User: How can an antibody grip a site crowded with arginines, yet broken up by acidic side chains and a proline-rich stretch? The target is a histone acetyltransferase Rv0428c-like SH3 domain-containing protein from Streptosporangiales, possibly just one domain.

Target: MSARFAARLVVSISGADVGQRISLRRRLPTGEYSDVVGVLESWSNKVLAVRRRDGELVEVPEEIMVAAKVVPPQPPPRRRPRRPEPEDG

Starting Fv: VH: QVQLVQSGAEVKKPGASVKVSCKASGYTSTKKDIHWVRQAPGQGLEWMGRINLKSGLTKYAPRLQDRVTMTRDTSTSTVYMELSSLRSEDTAVYYCARSKDEYLLAYWGQGTTVTVSS VL: DVVMTQSPLSLPVTLGQPASISCKSSQSLLDDEGDNALHWFQQRPGQSPRRLIYKASNRDSGVPDRFSGSGSGTDFTLKISRVEAEDVGVYYCMQLDEYPHTFGQGTRLEIK

The predicted pose of the binder on its target:
């Protein structure tokens, strides 16, 4: 599932984007692409550390990163209503 | 291959502190988080927080953040969880846990029983 | 905090029969990757928890294929197609969508 990237593979991030939410596409040893979405916690020694929403810290070596971009902050989770909310239907 | 070995059981009085260790062995991933989860007798599981072994960065459950401190020693691949101002309701088995294949809490330590009694 | 509600809390099952455990979350666990941030754990008597299912439906290695997970969003199910004696224990669902991560109350499976 790779819906977060455009038709071409471009790395549009730098070390200045530490702290931002990013979408990162990597090439796995199998040749498949895998997308990682989360907060870029660090970028040092040619390794990116991306914190997914589930709390897992995923380490991505630069050499397998084939695309990346800053994405909008994750929207707040919509809680299951215990009472009706005005905006949900 | 991955093992998480925790320190032994502790008996404490209310108001004291306890420090539980968790040593990762058999695998040298220094960039993984170690999570702490506790279980009071006959009760369910409560996530307490996590610490990154390499960076030392932490995230704590809000209910515990004023009393919990997690630290690490990278040279021994060991993390520590310290809980202060102990109360009887802190009596529990404390587990450390780690991810497998980028998904959390696959490998668990053996647990450390902490008993808080007057 | 995200509330995880399991049912039933006590589940006596005849050996060899199926078992089904429900887990409902107070908010959707579906992320923008299309994955559900929901794991299932088994805790056998006197043991540490063991992860069975990750991302709602993916069986961990070494977990028998009689275990399966399903569901999406807020409603999830763990099924055991034929209960064996070794399946006795407490089963927990856990959400990983936001901090603090939270567990369901647990479902105690017993052989009747």
């Amino acid at each position: 599932m790779s819906a977060r990237f455009a038709a071409r593979l471009v790395v549009s991030i730098s070390g200045a984007d530490v702290g931002q939410r990013i979408s990162l596409r990597r090439r796995l040893p199998t040749g498949e692409y895998s997308d990682v979405v989360g907060v870029l916690e660090s970028w040092s020694n040619k390794v990116l550390a991306v914190r997914r929403r589930d709390g897992e810290l995923v380490e991505v070596p630069e050499e397998i990163m084939v695309a990346a971009k800053v994405v909008p902050p994750q929207p707040p989770p919509r809680r299951r209503p215990r009472r009706p909310e005005p905006e949900d239907g | 291959q991955v093992q998480l070995v925790q320190s032994g059981a502790e008996v404490k009085k209310p108001g004291a502190s306890v420090k539980v260790s968790c040593k990762a062995s058999g695998y040298t991933s220094t960039k993984k988080d170690i999570h702490w989860v506790r279980q009071a007798p006959g009760q369910g599981l409560e996530w307490m927080g996590r610490i990154n072994l390499k960076s030392g960065l932490t995230k704590y459950a809000p209910r515990l953040q004023d009393r919990v401190t997690m630290t690490r020693d990278t040279s021994t691949s060991t993390v520590y969880m310290e809980l202060s101002s102990l109360r009887s309701e802190d009596t529990a088995v404390y587990y450390c846990a780690r991810s497998k294949d980028e998904y959390l809490l696959a490998y668990w330590g053996q647990g450390t029983t902490v008993t808080v009694s007057s | 905090d995200v509330v995880m509600t399991q049912s039933p809390l006590s589940l006596p099952v005849t050996l060899g029969q199926p078992a089904s455990i429900s887990c409902k979350s107070s908010q959707s666990l579906l992320d923008d990757e299309g994955d559900n941030a929901l794991h299932w754990f088994q805790q056998r008597p006197g043991q540490s928890p063991r992860r069975l299912i990750y991302k709602a439906s993916n069986r961990d290695s070494g977990v028998p294929d009689r275990f399966s997970g399903s569901g999406s969003g807020t409603d999830f199910t763990l099924k055991i197609s034929r209960v064996e004696a070794e399946d006795v224990g407490v089963y927990y669902c856990m959400q990983l969508d936001e901090y603090p991560h939270t567990f369901g109350q647990g479902t105690r499976l017993e052989i009747k």

Expert: It has to match both kinds of charge within a small area. Every structure and outcome here reflects a prediction of the interface, with no laboratory measurement behind it. H: and L: mark the antibody's heavy and light chains, each numbered sequentially, and unprefixed residues belong to the target.

User: What does the first step, H:L104H in CDR-H3, do?

Expert: It is expected to hurt. The leucine rests against target D54, G55 and E56, while the histidine variant has no reliable placement. A polar ring may cover that stretch less well.

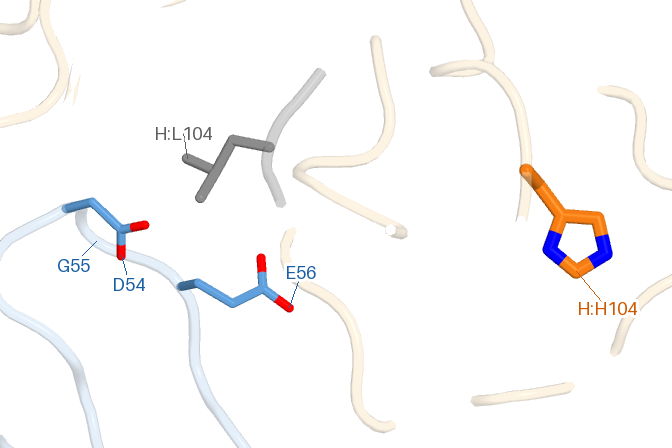
H:L104H is overlaid on the earlier pose, with the old side chain gray, the new orange, and target D54, G55 and E56 blue. These views use one predicted model apiece and draw its polar contacts as dashes; some don't hold up in repeat predictions, and the text doesn't count them.

User: And L:Q27R in CDR-L1?

Expert: Predicted affinity decreases. The glutamine lies against target P77 and R79. Arginine's position is uncertain, but it plausibly meets repulsion from this basic tail.

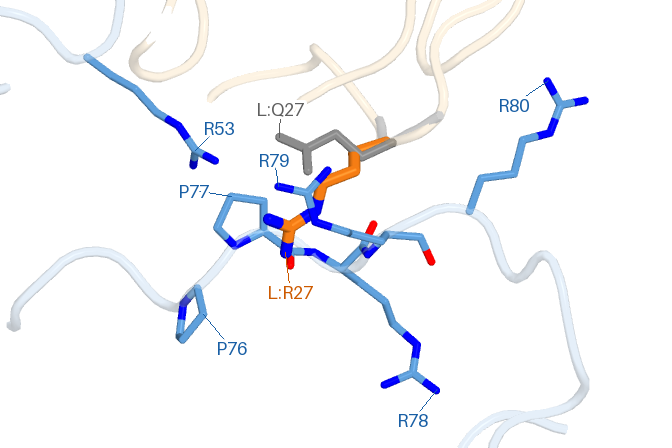
L:Q27R is overlaid on the earlier pose near target P77, R78 and R79.

User: What about H:E102G in CDR-H3?

Expert: That is a predicted loss. The glutamate forms a salt bridge with target R26, makes a backbone hydrogen bond to R52 and touches V58. Glycine cannot keep the charge pair and may loosen the loop.

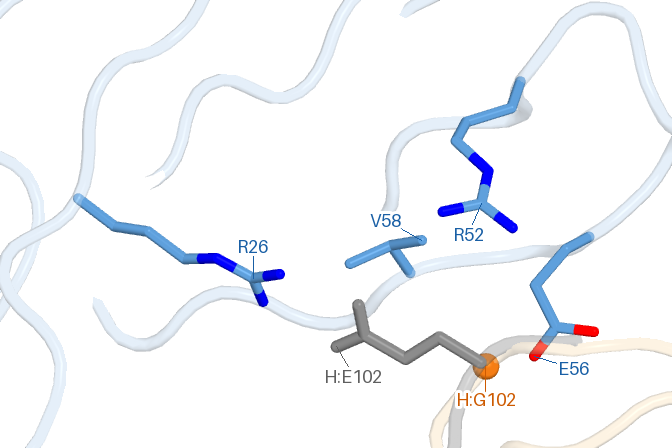
H:E102G is overlaid on the earlier pose beside target R26, R52 and V58.

User: How does H:R50G in CDR-H2 fare?

Expert: It comes out behind in the prediction. The arginine sits near target R51, so removing it might seem to relieve repulsion, yet no dependable pose emerges. The contacts do not explain this loss.

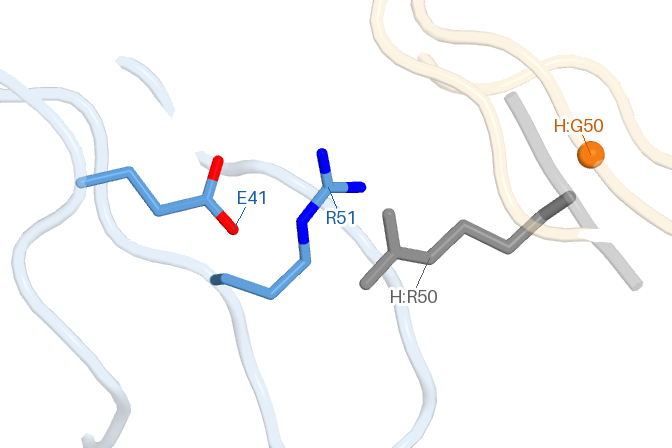
H:R50G is shown with target E41 and R51.

User: And H:S99R in CDR-H3?

Expert: This variant is a poorer predicted binder. Serine hydrogen-bonds to target E56. Arginine could in principle pair with that acid, but it is not confidently placed and may be too long.

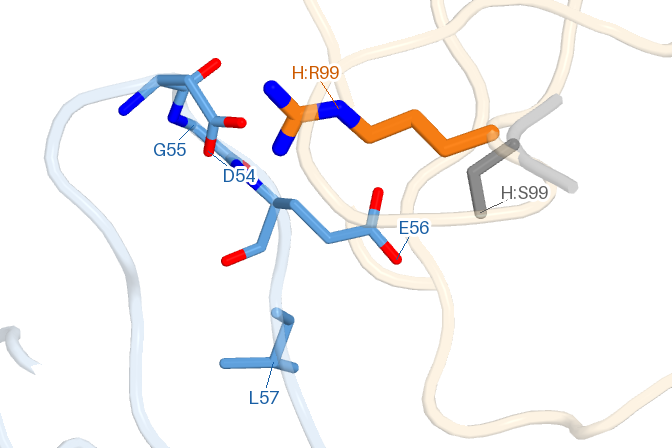
H:S99R is overlaid on the earlier pose near target D54 through L57.

User: What happens with H:Y103F in the same loop?

Expert: Predicted affinity falls. The tyrosine leans on target R52. Phenylalanine lacks only the hydroxyl, which suggests that group matters when a ring sits here, though no firm pose confirms it.

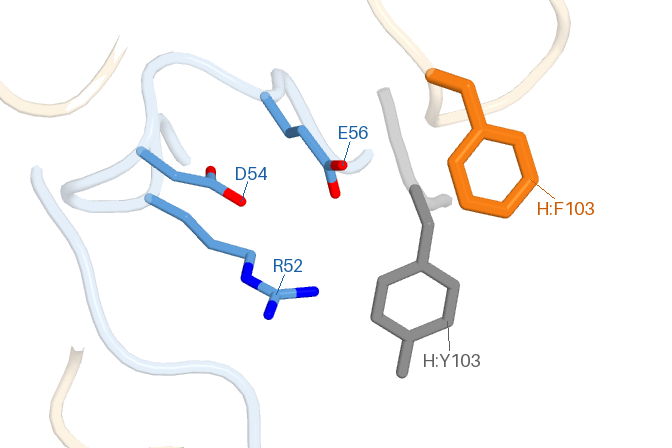
H:Y103F appears beside target R52, D54 and E56.

User: What of L:E98L in CDR-L3?

Expert: It is expected to hurt, leaving the start as the best design so far. The glutamate only grazes target P77, and leucine's placement is unclear. Losing negative charge near a basic region may be the cost.

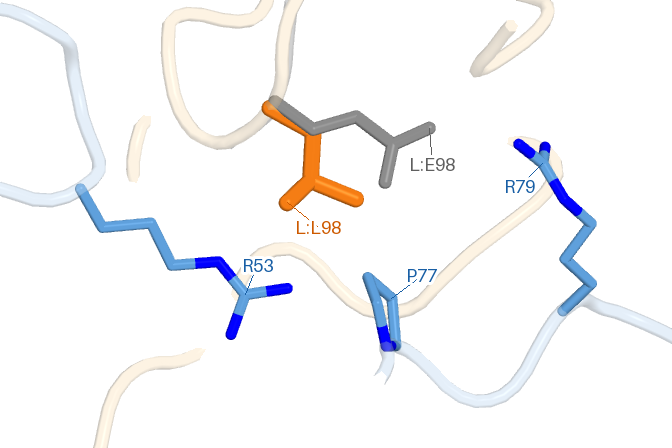
L:E98L is overlaid on the earlier pose near target R53, P77 and R79.

User: And H:Y103V?

Expert: It comes out ahead in the prediction and is carried forward. Valine gives up tyrosine's contact with target R52 and just brushes E56, while L:K55 now sits near the like-charged R52. These contacts do not explain the gain; perhaps a compact, branched residue suits the loop's shape.

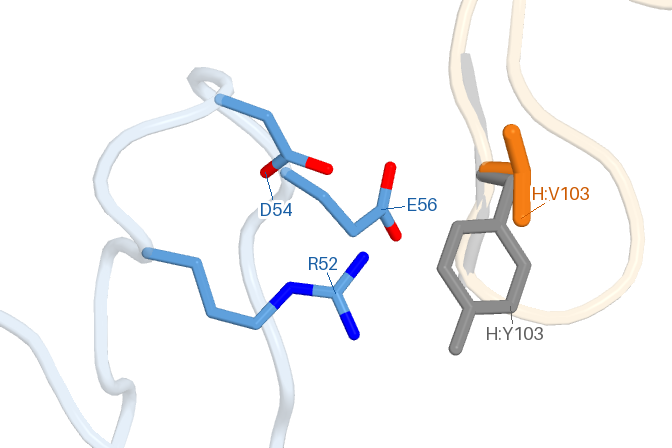
H:Y103V is shown with target R52, D54 and E56.

User: On that background, what does L:D97W in CDR-L3 do?

Expert: Predicted affinity is about level, so the mutation is not kept. Aspartate's salt bridge with target R53 gives way to a backbone hydrogen bond, and tryptophan lies against R53, Q74 and P77. The pose shifts, bringing L:D31 to R53, L:D32 to Q74 and L:T74 to R80. The new contacts may simply offset the lost charge pair.

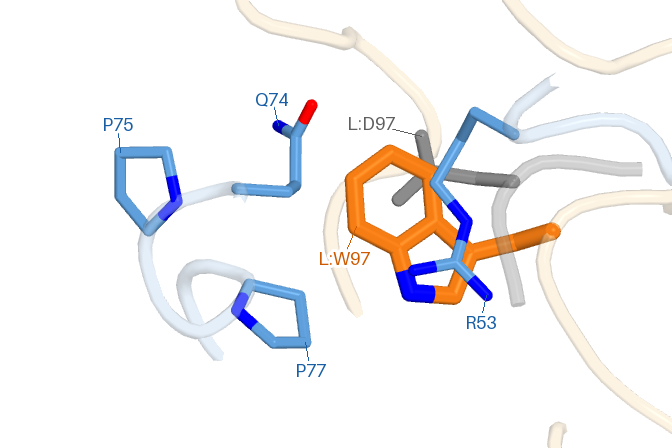
L:D97W appears with target R53, Q74 and P77.

User: How about L:E33D in CDR-L1?

Expert: It is a predicted loss. Glutamate rests against target V37, and the aspartate variant has no settled pose. Since the charge is unchanged, the shorter reach is a likely cause.

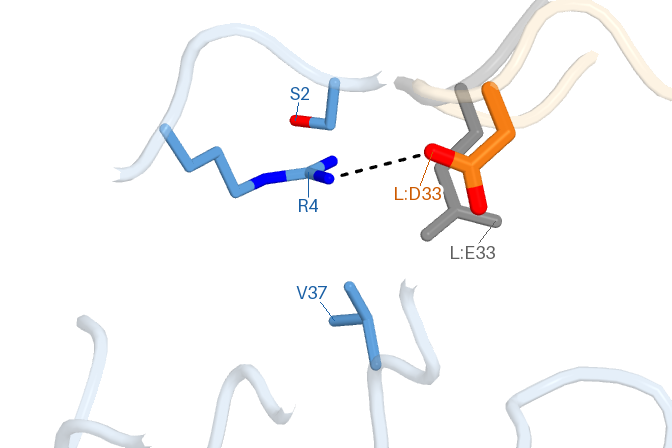
L:E33D is shown near target S2, R4 and V37.

User: And H:V103K?

Expert: Predicted affinity decreases sharply. Valine only skims target E56, and lysine cannot be placed reliably. A long cation may be repelled by target R52 or support the loop poorly.

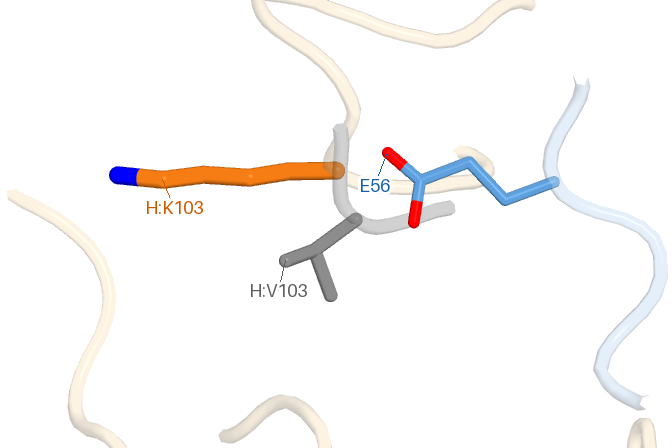
H:V103K appears beside target E56.

User: What does H:E102G+H:L104P do?

Expert: The pair comes out far behind in the prediction. It removes both the acid that pairs with target R26 and the leucine covering D54 through E56, leaving no clear pose. Glycine and proline could also reshape CDR-H3, but their shares cannot be separated here.

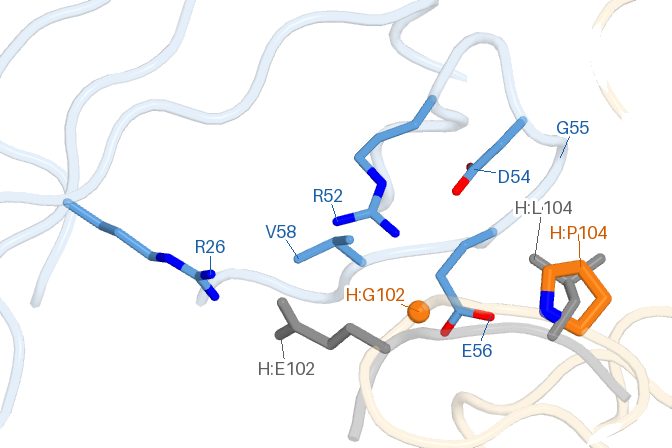
H:E102G+H:L104P is overlaid on the earlier pose near target R26, R52 and E56.

User: And H:L104Y+L:S28T?

Expert: This is a much poorer predicted binder, with an uncertain pose. Beforehand, H:L104 covers target D54 through E56, while L:S28 in CDR-L1 scarcely reaches R78. Tyrosine's bulk may be to blame, although neither mutation is tested alone.

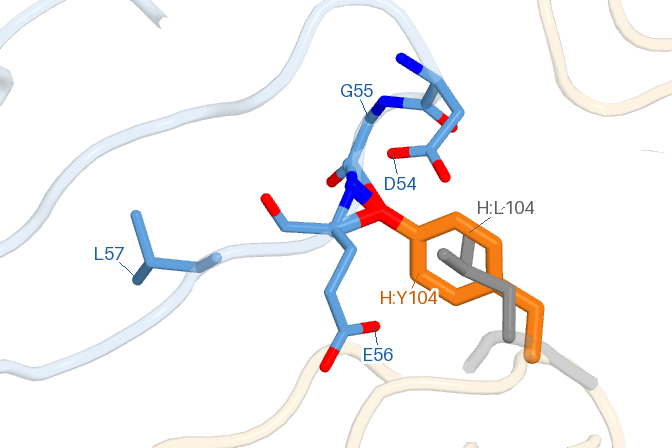
H:L104Y is shown with target D54 through L57.

User: What about H:K31S in CDR-H1?

Expert: It is a large predicted gain and joins H:Y103V in the best design so far. Lysine lies against target E59, whereas serine lightly touches E56 and L57. Such faint contacts hardly account for the gain, so shedding bulk and positive charge may be what matters.

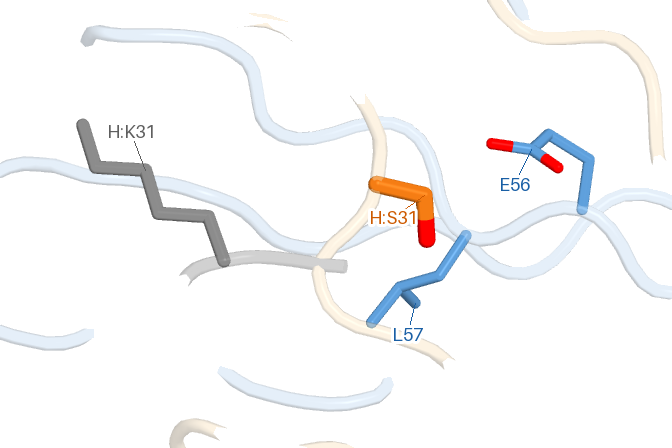
H:K31S appears near target E56 and L57, with the old binder overlaid on the new pose.

User: How does H:D33W in that loop fare?

Expert: It is expected to hurt badly. Aspartate forms a salt bridge with target R51, while tryptophan meets P73 in a different pose. The charge pair probably helps set the antibody's orientation.

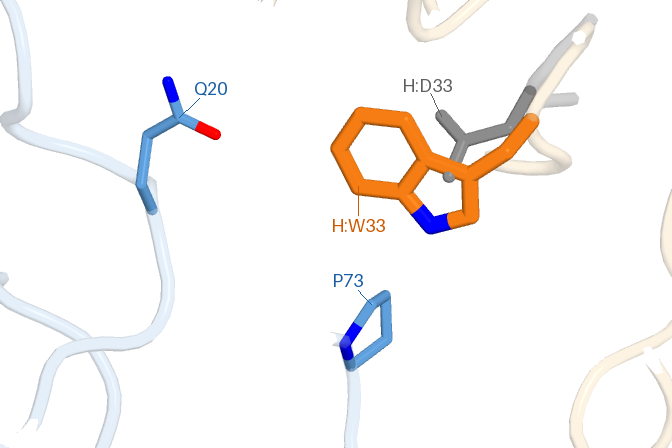
H:D33W appears near target Q20 and P73, with the old binder overlaid on the new pose.

User: And H:E102R+L:Q27Y?

Expert: Predicted affinity drops steeply. The glutamate pairs with target R26 and contacts R52, E56 and V58, and the glutamine touches P77. The variant has no trustworthy pose. Reversing a charge beside target arginines is a plausible cause, but the tyrosine may contribute.

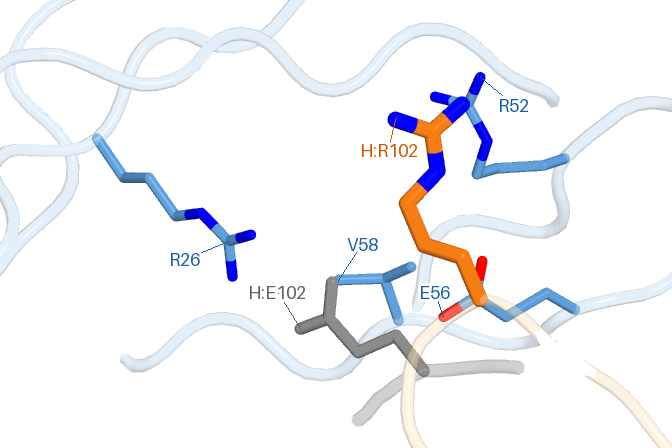
H:E102R is shown with target R26, R52, E56 and V58.

User: What does H:L57K+L:D97W do?

Expert: Predicted affinity increases, and both mutations are kept. In CDR-H2, neither H:L57 nor its lysine replacement has a stable target contact. Tryptophan again trades the R53 salt bridge for a backbone hydrogen bond and packing against R53, Q74 and P77. L:S25 gains a backbone hydrogen bond to R80, while L:D31 meets R53 and L:D32 meets Q74. L:D97W alone is neutral on the background lacking H:K31S, so the credit stays with the combination.

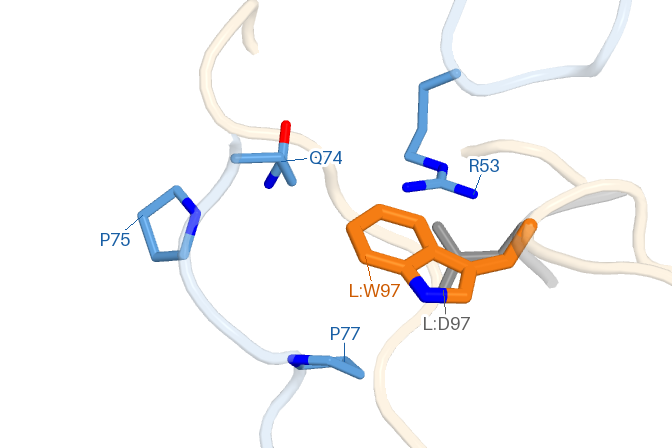
L:D97W is shown beside target R53, Q74, P75 and P77.

User: Which design is best overall?

Expert: The one carrying H:K31S+H:L57K+H:Y103V+L:D97W. It is a far better predicted binder than the start, with a moderately confident interface.

Its sequence: VH: QVQLVQSGAEVKKPGASVKVSCKASGYTSTSKDIHWVRQAPGQGLEWMGRINLKSGKTKYAPRLQDRVTMTRDTSTSTVYMELSSLRSEDTAVYYCARSKDEVLLAYWGQGTTVTVSS VL: DVVMTQSPLSLPVTLGQPASISCKSSQSLLDDEGDNALHWFQQRPGQSPRRLIYKASNRDSGVPDRFSGSGSGTDFTLKISRVEAEDVGVYYCMQLWEYPHTFGQGTRLEIK

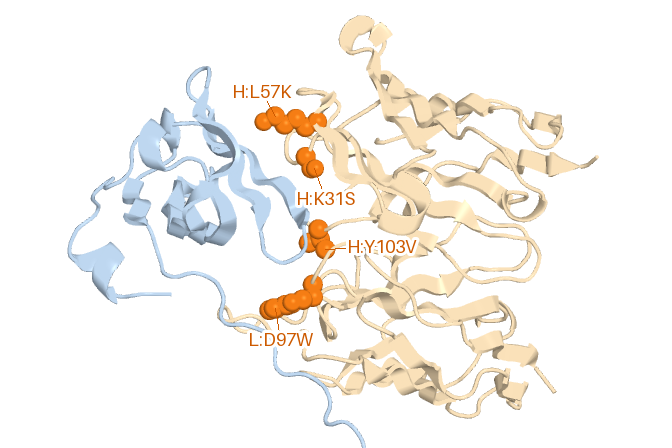
The whole complex shows the target in pale blue and the binder in pale orange, with side chains changed from the start as orange spheres.

User: So what does this target want from a binder?

Expert: The predictions favor acids facing its arginines: H:D33 at R51 and H:E102 at R26, along with the untested pairs of L:D32 with R21 and L:D75 with R80. Around target D54 through E56, they favor leucine at H:104 and small hydrogen-bonding serines at H:31 and H:99. Valine is preferred at H:103, glutamate's reach at L:33, and glutamate over leucine at L:98.

Along the target's tail, the model uses CDR-L1 backbone hydrogen bonds, L:Q27 against P77 and R79, and L:W97 spanning R53, Q74 and P77, though that tryptophan comes out ahead only in combination.

The predictions disfavor new positive charges in CDR-H3 or at L:27, rings at H:33 or H:104, and glycine at H:102. They also favor keeping H:R50 over glycine, despite its like-charged neighbor.